# Design review: a minibinder for PrtN

The target is the pyocin activator protein PrtN from Burkholderiaceae, possibly just one domain of it.

Target sequence: MKSLDQLTKELCNQYGDFMKTTEVAIRLRSHPNTVKKIPESELPRRRRLGRGGCVFLTESVARYIVDHHYPHVSSTDNRLVSAVLIGSPTPLGDTTAERLRAVGKDAAKLLLQLSREYKSLPFEGDLALHKLGVDRDRGEQQLQSLTDNALLDVDVLGFFTIKPETRKDLNDANGGWL

Starting binder, 76 residues: SNEAEELLDATIDAMEEKLGGNLTDEQFKFYKKQYEKLAKKGDVEKLQDMLEFLEDFDPDDEDDFRLFFFFQNAPQ

Predicted structure:
Amino acid sequence: MKSLDQLTKELCNQYGDFMKTTEVAIRLRSHPNTVKKIPESELPRRRRLGRGGCVFLTESVARYIVDHHYPHVSSTDNRLVSAVLIGSPTPLGDTTAERLRAVGKDAAKLLLQLSREYKSLPFEGDLALHKLGVDRDRGEQQLQSLTDNALLDVDVLGFFTIKPETRKDLNDANGGWL
Amino acid sequence: SNEAEELLDATIDAMEEKLGGNLTDEQFKFYKKQYEKLAKKGDVEKLQDMLEFLEDFDPDDEDDFRLFFFFQNAPQ
Repeated sequence: MKSLDQLTKELCNQYGDFMKTTEVAIRLRSHPNTVKKIPESELPRRRRLGRGGCVFLTESVARYIVDHHYPHVSSTDNRLVSAVLIGSPTPLGDTTAERLRAVGKDAAKLLLQLSREYKSLPFEGDLALHKLGVDRDRGEQQLQSLTDNALLDVDVLGFFTIKPETRKDLNDANGGWL
Repeated sequence: SNEAEELLDATIDAMEEKLGGNLTDEQFKFYKKQYEKLAKKGDVEKLQDMLEFLEDFDPDDEDDFRLFFFFQNAPQ
């Protein structure tokens, strides 16, 4: 079992002094909503003004992990994260426009549908494809292509999120159409 | 180059065919000028990409329009 000091140092080296809810969720192998439901007495947090998010002191996260005997989870050790690591090719382009050209029109249209439906929230691939009425086999290939071209992130649990810079570029160019 | 000029002509023709009923004369002129700048720079790859997008463009699909305007307005 890693000591509290060792785990604190490791997490601080990776995330700094504060962790976002999604980063905590990765380390706990939990959904971000589950992390938000952990009592503040067990896992202290601060709400950021004007943003609606929470930040967690990294040292407190390390203490929570040690106290609750969570199995160690590195983002690189989890098999659910392997889809990102295995499917992460060399970056193709620097801009959102270059990346969207690389994935093709159908995948780009899927990304627009995902952006409207989920905005900045995490989503499960198969459930999202079902909700949007997209063919499962084709949609899985499109999600992989979007991930390979750095338009989506996938977490250790297999949840997808649209990269914030991608959403910003889409909304800026469309005048808030999305 | 000669290749870029051929792609320019094809891209302008495809835009007129697919979007001509949906663009004002001012919009068409503006986008035509953008493609002319690409051709002057010899950017064959970007012209080819736009031509392929326009050839498959569906004027009844709102998301095709959203992608078109994204590619015109976003940083390149």

The target's site comprises helical residues between T96 and R116 and between D169 and N174, plus loop residues T95, W177 and L178. Every structure and binding outcome here comes from computation, not experiment.

Each design mutates the best binder so far, called the template. The first template, the starting binder, has no reliable modelled placement on the target.

## 1. Positions 49, 66 and 69

Predicted binding after D49->H, R66->Y and F69->N is far stronger. A defined complex emerges, with the binder's Y66, on helix 4, lying against target L112, L170, N174, W177 and L178. Its hydroxyl hydrogen-bonds to the L170 backbone, and its own backbone to N174. Binder H49, on helix 3, rests against target R101, while N69 only grazes target N174.

Tyrosine plausibly suits this largely nonpolar patch better than arginine, though the three mutations share the credit. This design becomes the template.

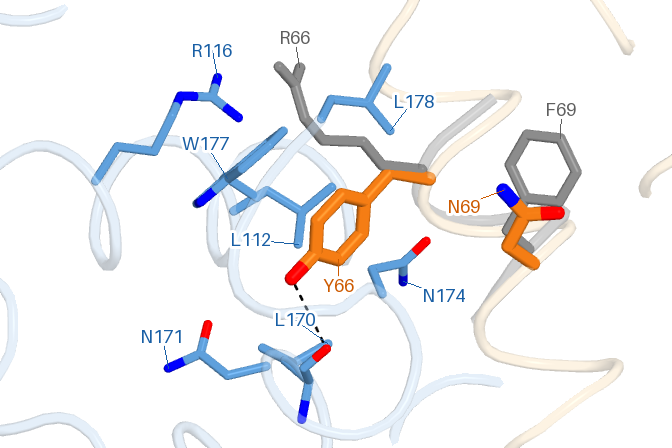
R66->Y and F69->N near target L112, L170, N174 and W177, with old side chains gray, new ones orange and target residues blue. The close-ups each come from a single predicted structure, whose polar contacts are dashed; the text goes by what most predictions agree on, which may be fewer bonds.

## 2. Positions 66 and 76

With Y66->F and Q76->A, the binder's modelled hold on the target loosens sharply. No dependable placement remains. Phenylalanine lacks the hydroxyl that reached the target's L170 backbone, and alanine cannot reproduce the hydrogen bond from the binder's terminal Q76 to target R101. Either loss could matter, and the template stays.

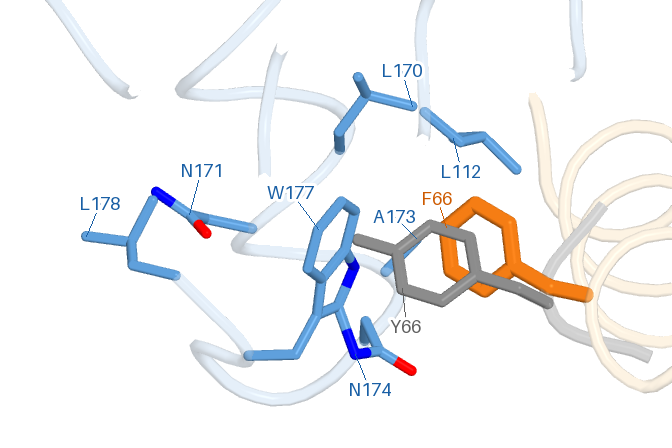
Y66->F beside target L112, L170, N174 and W177.

## 3. Positions 67 and 74

For the L67->M and A74->D variant, the interface is predicted to bind far worse. The model no longer settles on a complex. In the template, L67 on helix 4 sits against target A108 and L112, where a more flexible methionine may fit less snugly. Binder A74, in the tail, only brushes target A173, so aspartate could bring charge near a nonpolar side chain. Neither mutation is kept.

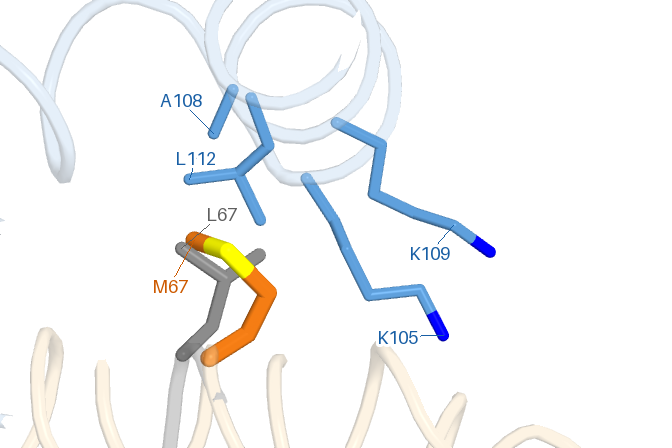
L67->M near target A108 and L112, with the variant overlaid on the template's pose.

## 4. Positions 66 and 70

Computed binding after Y66->F and F70->I is much weaker. The binder's position becomes uncertain. The template's F70, on helix 4, covers target T96, A97, L100, D169, L170 and A173, a surface that a smaller, branched isoleucine may fill poorly. The Y66 hydroxyl goes too, so the cause is unresolved and both are dropped.

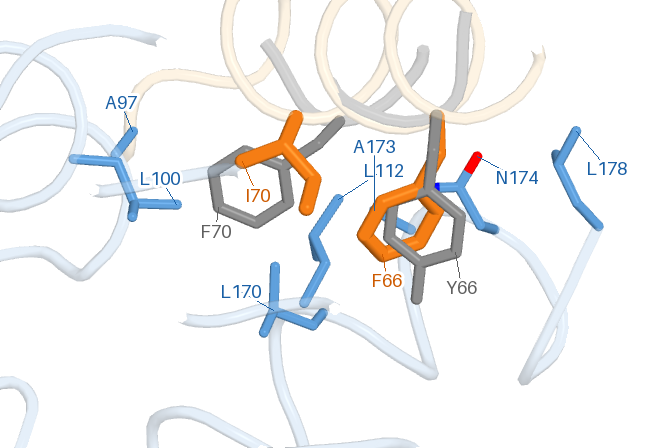
Y66->F and F70->I near target L100, L112 and L170, superposed on the template's pose.

## 5. Positions 66, 70 and 76

With Y66->W, F70->L and Q76->E, the predicted hold loosens greatly. No convincing complex forms. Tryptophan is bulkier than tyrosine and lacks its hydroxyl, while leucine offers the target's L100 and L170 no ring. Glutamate might pair with target R101, but any such benefit does not rescue the combination. The template stands.

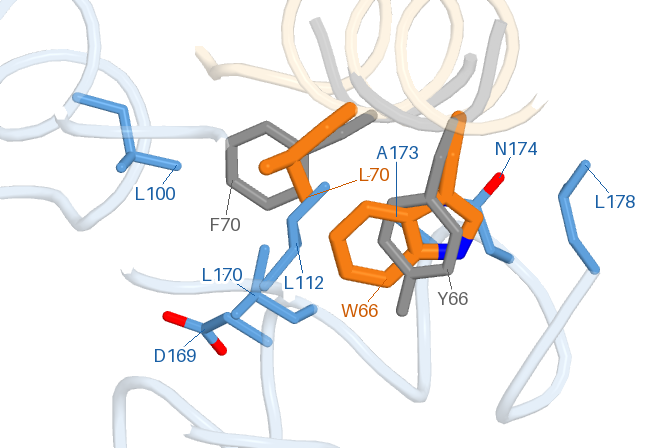
Y66->W and F70->L near target L100, L170 and N174, shown in the template's pose.

## 6. Positions 53, 56 and 61

For the F53->A, D56->N and D61->M variant, the modelled interface binds far worse. Its placement is unreliable. On the template's helix 3, F53 leans on target K105 and D56 forms a salt bridge with it. In the following loop, D61 pairs with target K109. Removing the ring and both charges probably leaves these lysines poorly matched, and the mutations are discarded.

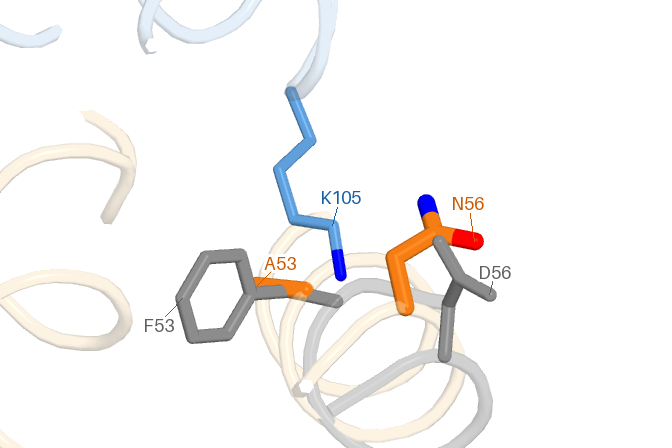
F53->A and D56->N around target K105, with the variant laid over the template's pose.

## 7. Positions 58 and 71

Binding after D58->E and F71->M is predicted to be much weaker. The defined binding mode disappears. The template's loop residue D58 hardly reaches target K105, whereas F71 on helix 4 lies against target A97, L100 and R101. Losing that flat ring seems the likelier cause, though it is not tested alone. The template is retained.

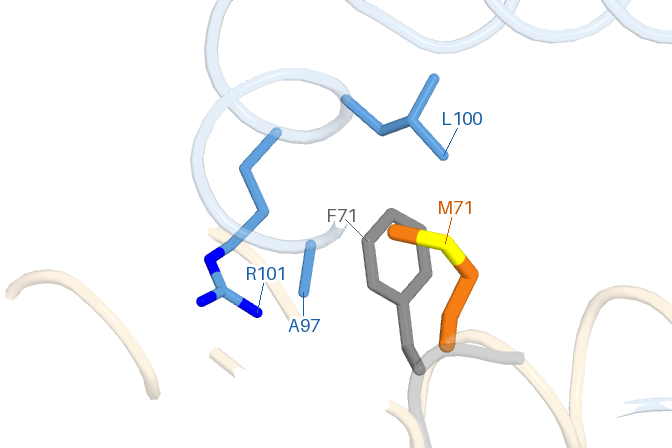
F71->M near target A97, L100 and R101, overlaid on the template's pose.

## 8. Positions 17 and 46

With E17->K and K46->R, the computed hold tightens. Binder position 17, on helix 1, has no lasting target contact before or after. On helix 3, R46 keeps a positive charge near target R101 and loses the packing that lysine made there. These contacts do not explain the gain. Both mutations enter the template.

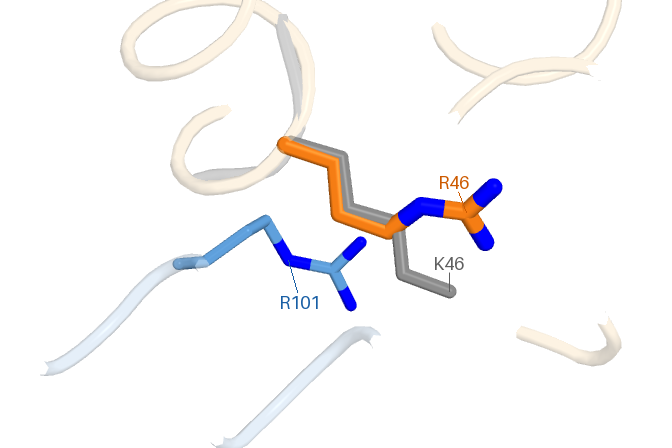
K46->R next to target R101.

## 9. Positions 49 and 69

For the H49->E and N69->F variant, the interface is expected to bind far worse. No trustworthy placement is found. Glutamate looks like a natural partner for target R101, but it replaces a histidine that packs there. Phenylalanine puts a large nonpolar group where N69 only skims target N174. The starting binder also combines an acid at 49 with F69, so either may be unfavorable. Neither is adopted.

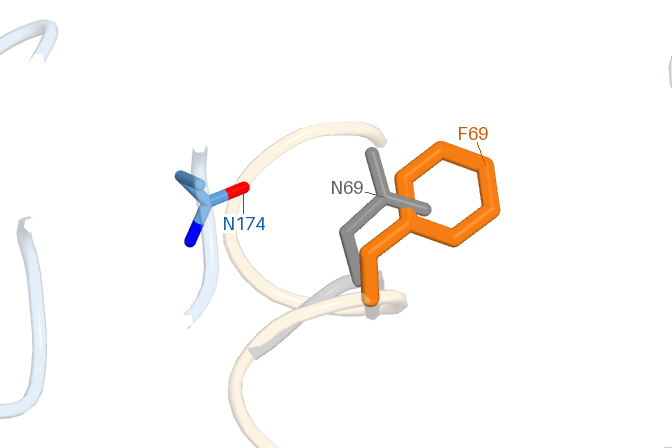
N69->F near target N174, superposed on the template's pose.

## 10. Positions 56 and 70

Modelled binding after D56->Y and F70->Q is far weaker. The complex is again poorly defined. Tyrosine cannot keep the D56 salt bridge to target K105, and glutamine brings a polar amide to the mostly nonpolar surface around target L100 and L170. Both are plausible costs, and the template is unchanged.

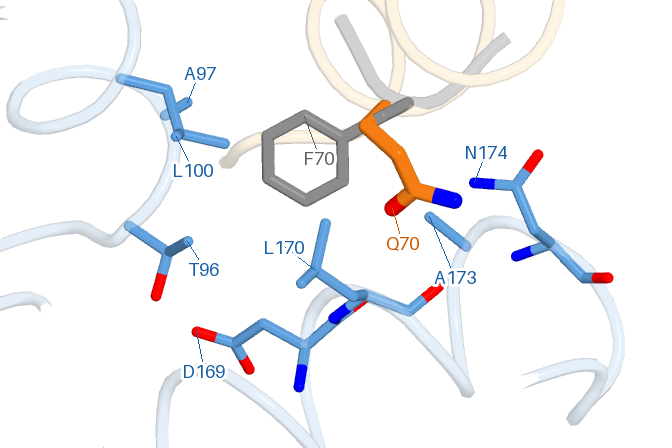
F70->Q among target A97, L100, L170 and A173, shown in the template's pose.

## 11. Positions 30 and 46

With F30->K and R46->I, the predicted hold tightens. Isoleucine packs against target R101 and removes the like charge beside it, a reasonable source of the gain. The backbone of binder Q76 also picks up a hydrogen bond to target T95. Binder position 30, on helix 2, makes no persistent target contact in either form, but an indirect contribution remains possible. Both mutations carry forward.

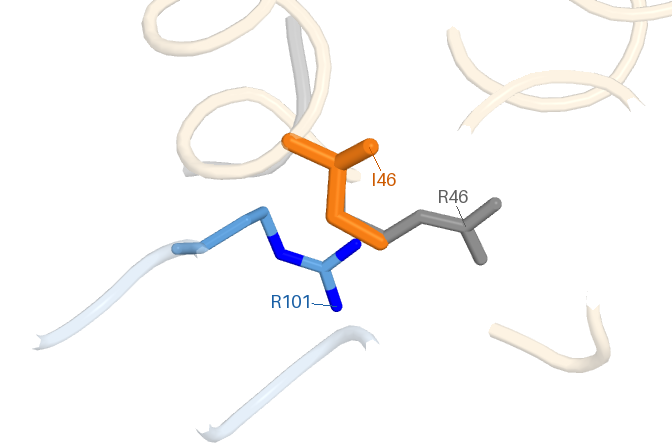
R46->I beside target R101.

## 12. Positions 64 and 66

For the D64->N and Y66->D variant, the computed interface binds far worse. On helix 4, N64 has a hydrogen bond to target K105 in place of salt bridges to K105 and K109. D66 gains a salt bridge to target R116, but gives up tyrosine's packing against L112, L170, N174 and L178 and its bond to the L170 backbone.

Nearby, binder D63 stops packing against target L112 and hydrogen-bonds to Q113, while binder L67 meets target K109. The new contacts apparently cannot repay the losses, so the template stays.

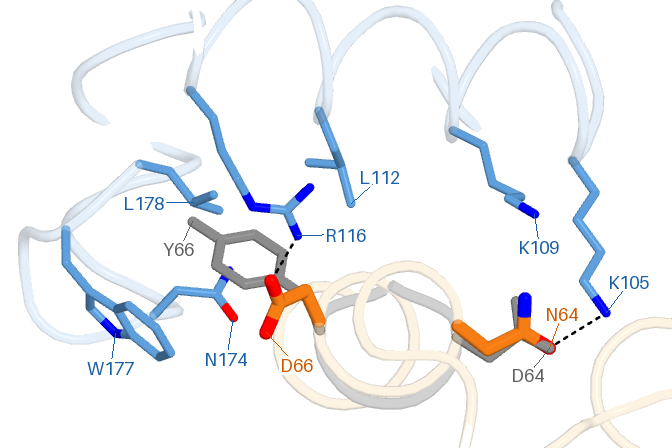
Y66->D and D64->N near target K105, K109, L112 and R116.

## 13. Positions 56, 63 and 74

Predicted binding after D56->Q, D63->V and A74->I is much weaker. The binder has no clear placement. The template's D56 pairs with target K105, and D63 on helix 4 pairs with target R116 while resting against K109 and L112. Neutral replacements forfeit both salt bridges, a likely cost, and isoleucine adds bulk near target A173. All three are set aside.

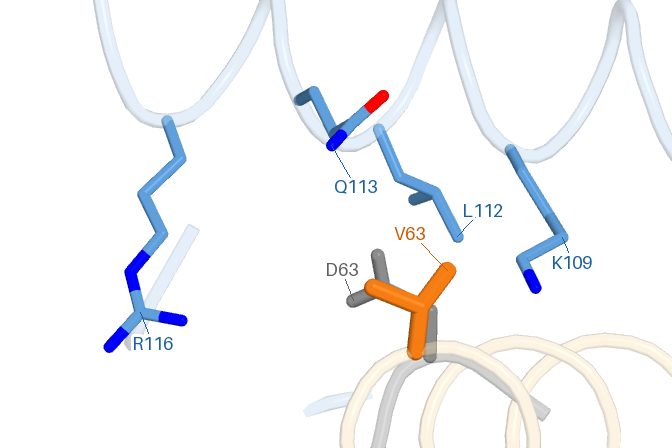
D63->V near target K109, L112, Q113 and R116.

## 14. Positions 49 and 69

With H49->W and N69->H, the modelled hold is essentially unchanged. Tryptophan keeps the packing against target R101 and also reaches target T22. H69, like asparagine, only grazes target A173 and N174. Elsewhere, binder D56 loses its salt bridge to target K105, perhaps offsetting the added contact. The template is kept.

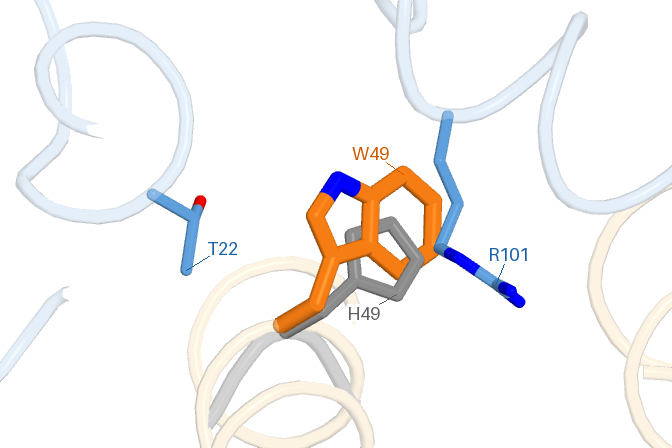
H49->W near target T22 and R101, with the old binder laid onto the new pose.

## 15. Positions 60 and 76

For the D60->G and Q76->N variant, the interface is predicted to bind better. Binder position 60, in the loop before helix 4, has no stable target contact either way. N76 repeats glutamine's hydrogen bonds, reaching target T95 and R101 through its backbone and R101 through its side chain. Glycine may ease the loop's geometry, but the contacts leave the gain unexplained. This design becomes the template.

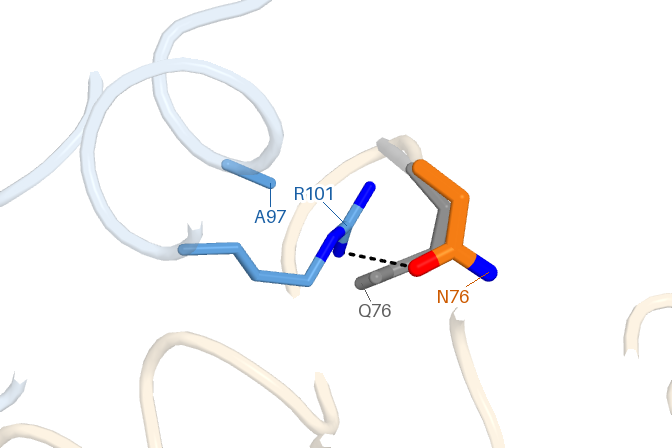
Q76->N near target A97 and R101.

## 16. Positions 56, 64 and 76

Computed binding after D56->E, D64->Q and N76->Q is weaker. E56 keeps a backbone hydrogen bond to target K105 but loses the salt bridge, despite retaining the charge. Q64 still packs against K105 and hydrogen-bonds to it, but the salt bridges to K105 and K109 go. Q76 makes the same contacts as asparagine.

Binder F53 gains a backbone hydrogen bond to target K105, while binder N73 loses its bond to the target's A173 backbone. The lost charge pairs are the likeliest explanation, and the template stays.

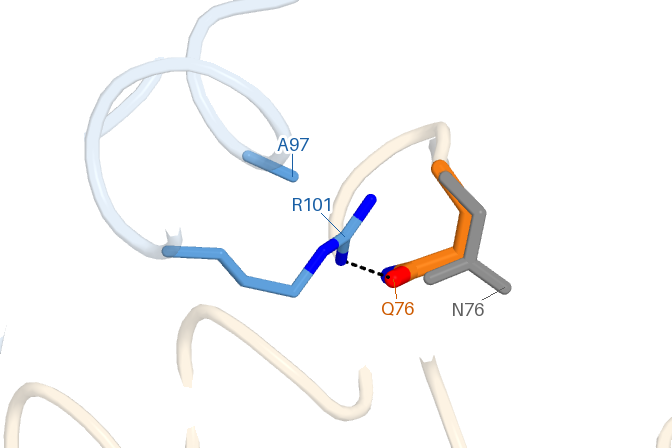
N76->Q near target A97 and R101.

## What this target wants

Design 15 is the best overall, with a confidently modelled interface and far stronger predicted binding than the start. It carries E17->K, F30->K, K46->I, D49->H, D60->G, R66->Y, F69->N and Q76->N.

Final sequence: SNEAEELLDATIDAMEKKLGGNLTDEQFKKYKKQYEKLAKKGDVEILQHMLEFLEDFDPGDEDDFYLFNFFQNAPN

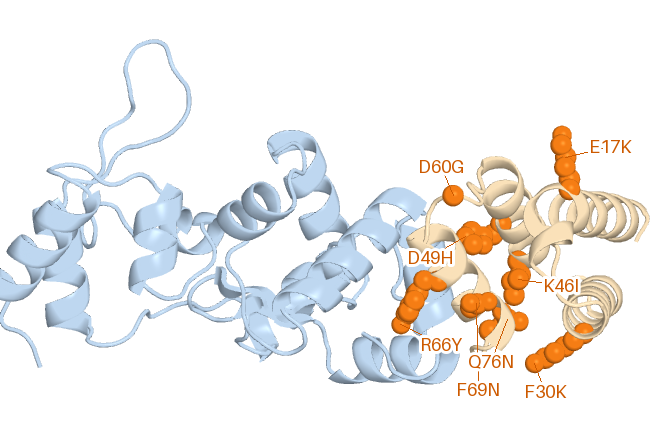
The final complex, with the target pale blue, the binder pale orange and side chains that differ from the start as orange spheres.

Every design changes several positions, so individual preferences are inferences. The predictions favor a nonpolar face on binder helix 4: Y66 against target L112, L170 and W177, L67 against A108 and L112, and phenylalanines at 70 and 71 over A97 and L100. Tyrosine supplies both a ring and a hydroxyl for the L170 backbone.

They also favor aspartates at binder positions 56, 61, 63 and 64, facing target K105, K109 and R116, with F53 resting against K105. Around target R101, they favor uncharged packing from binder I46 and H49, and hydrogen bonds from the terminal N76. Binder N73 adds an amide for the target's A173 backbone.

The predictions argue against replacing the helix 4 aromatics, even conservatively, and against neutralizing or lengthening the salt-bridging aspartates. They also disfavor a positive charge at binder position 46, and an acid at 49 combined with phenylalanine at 69.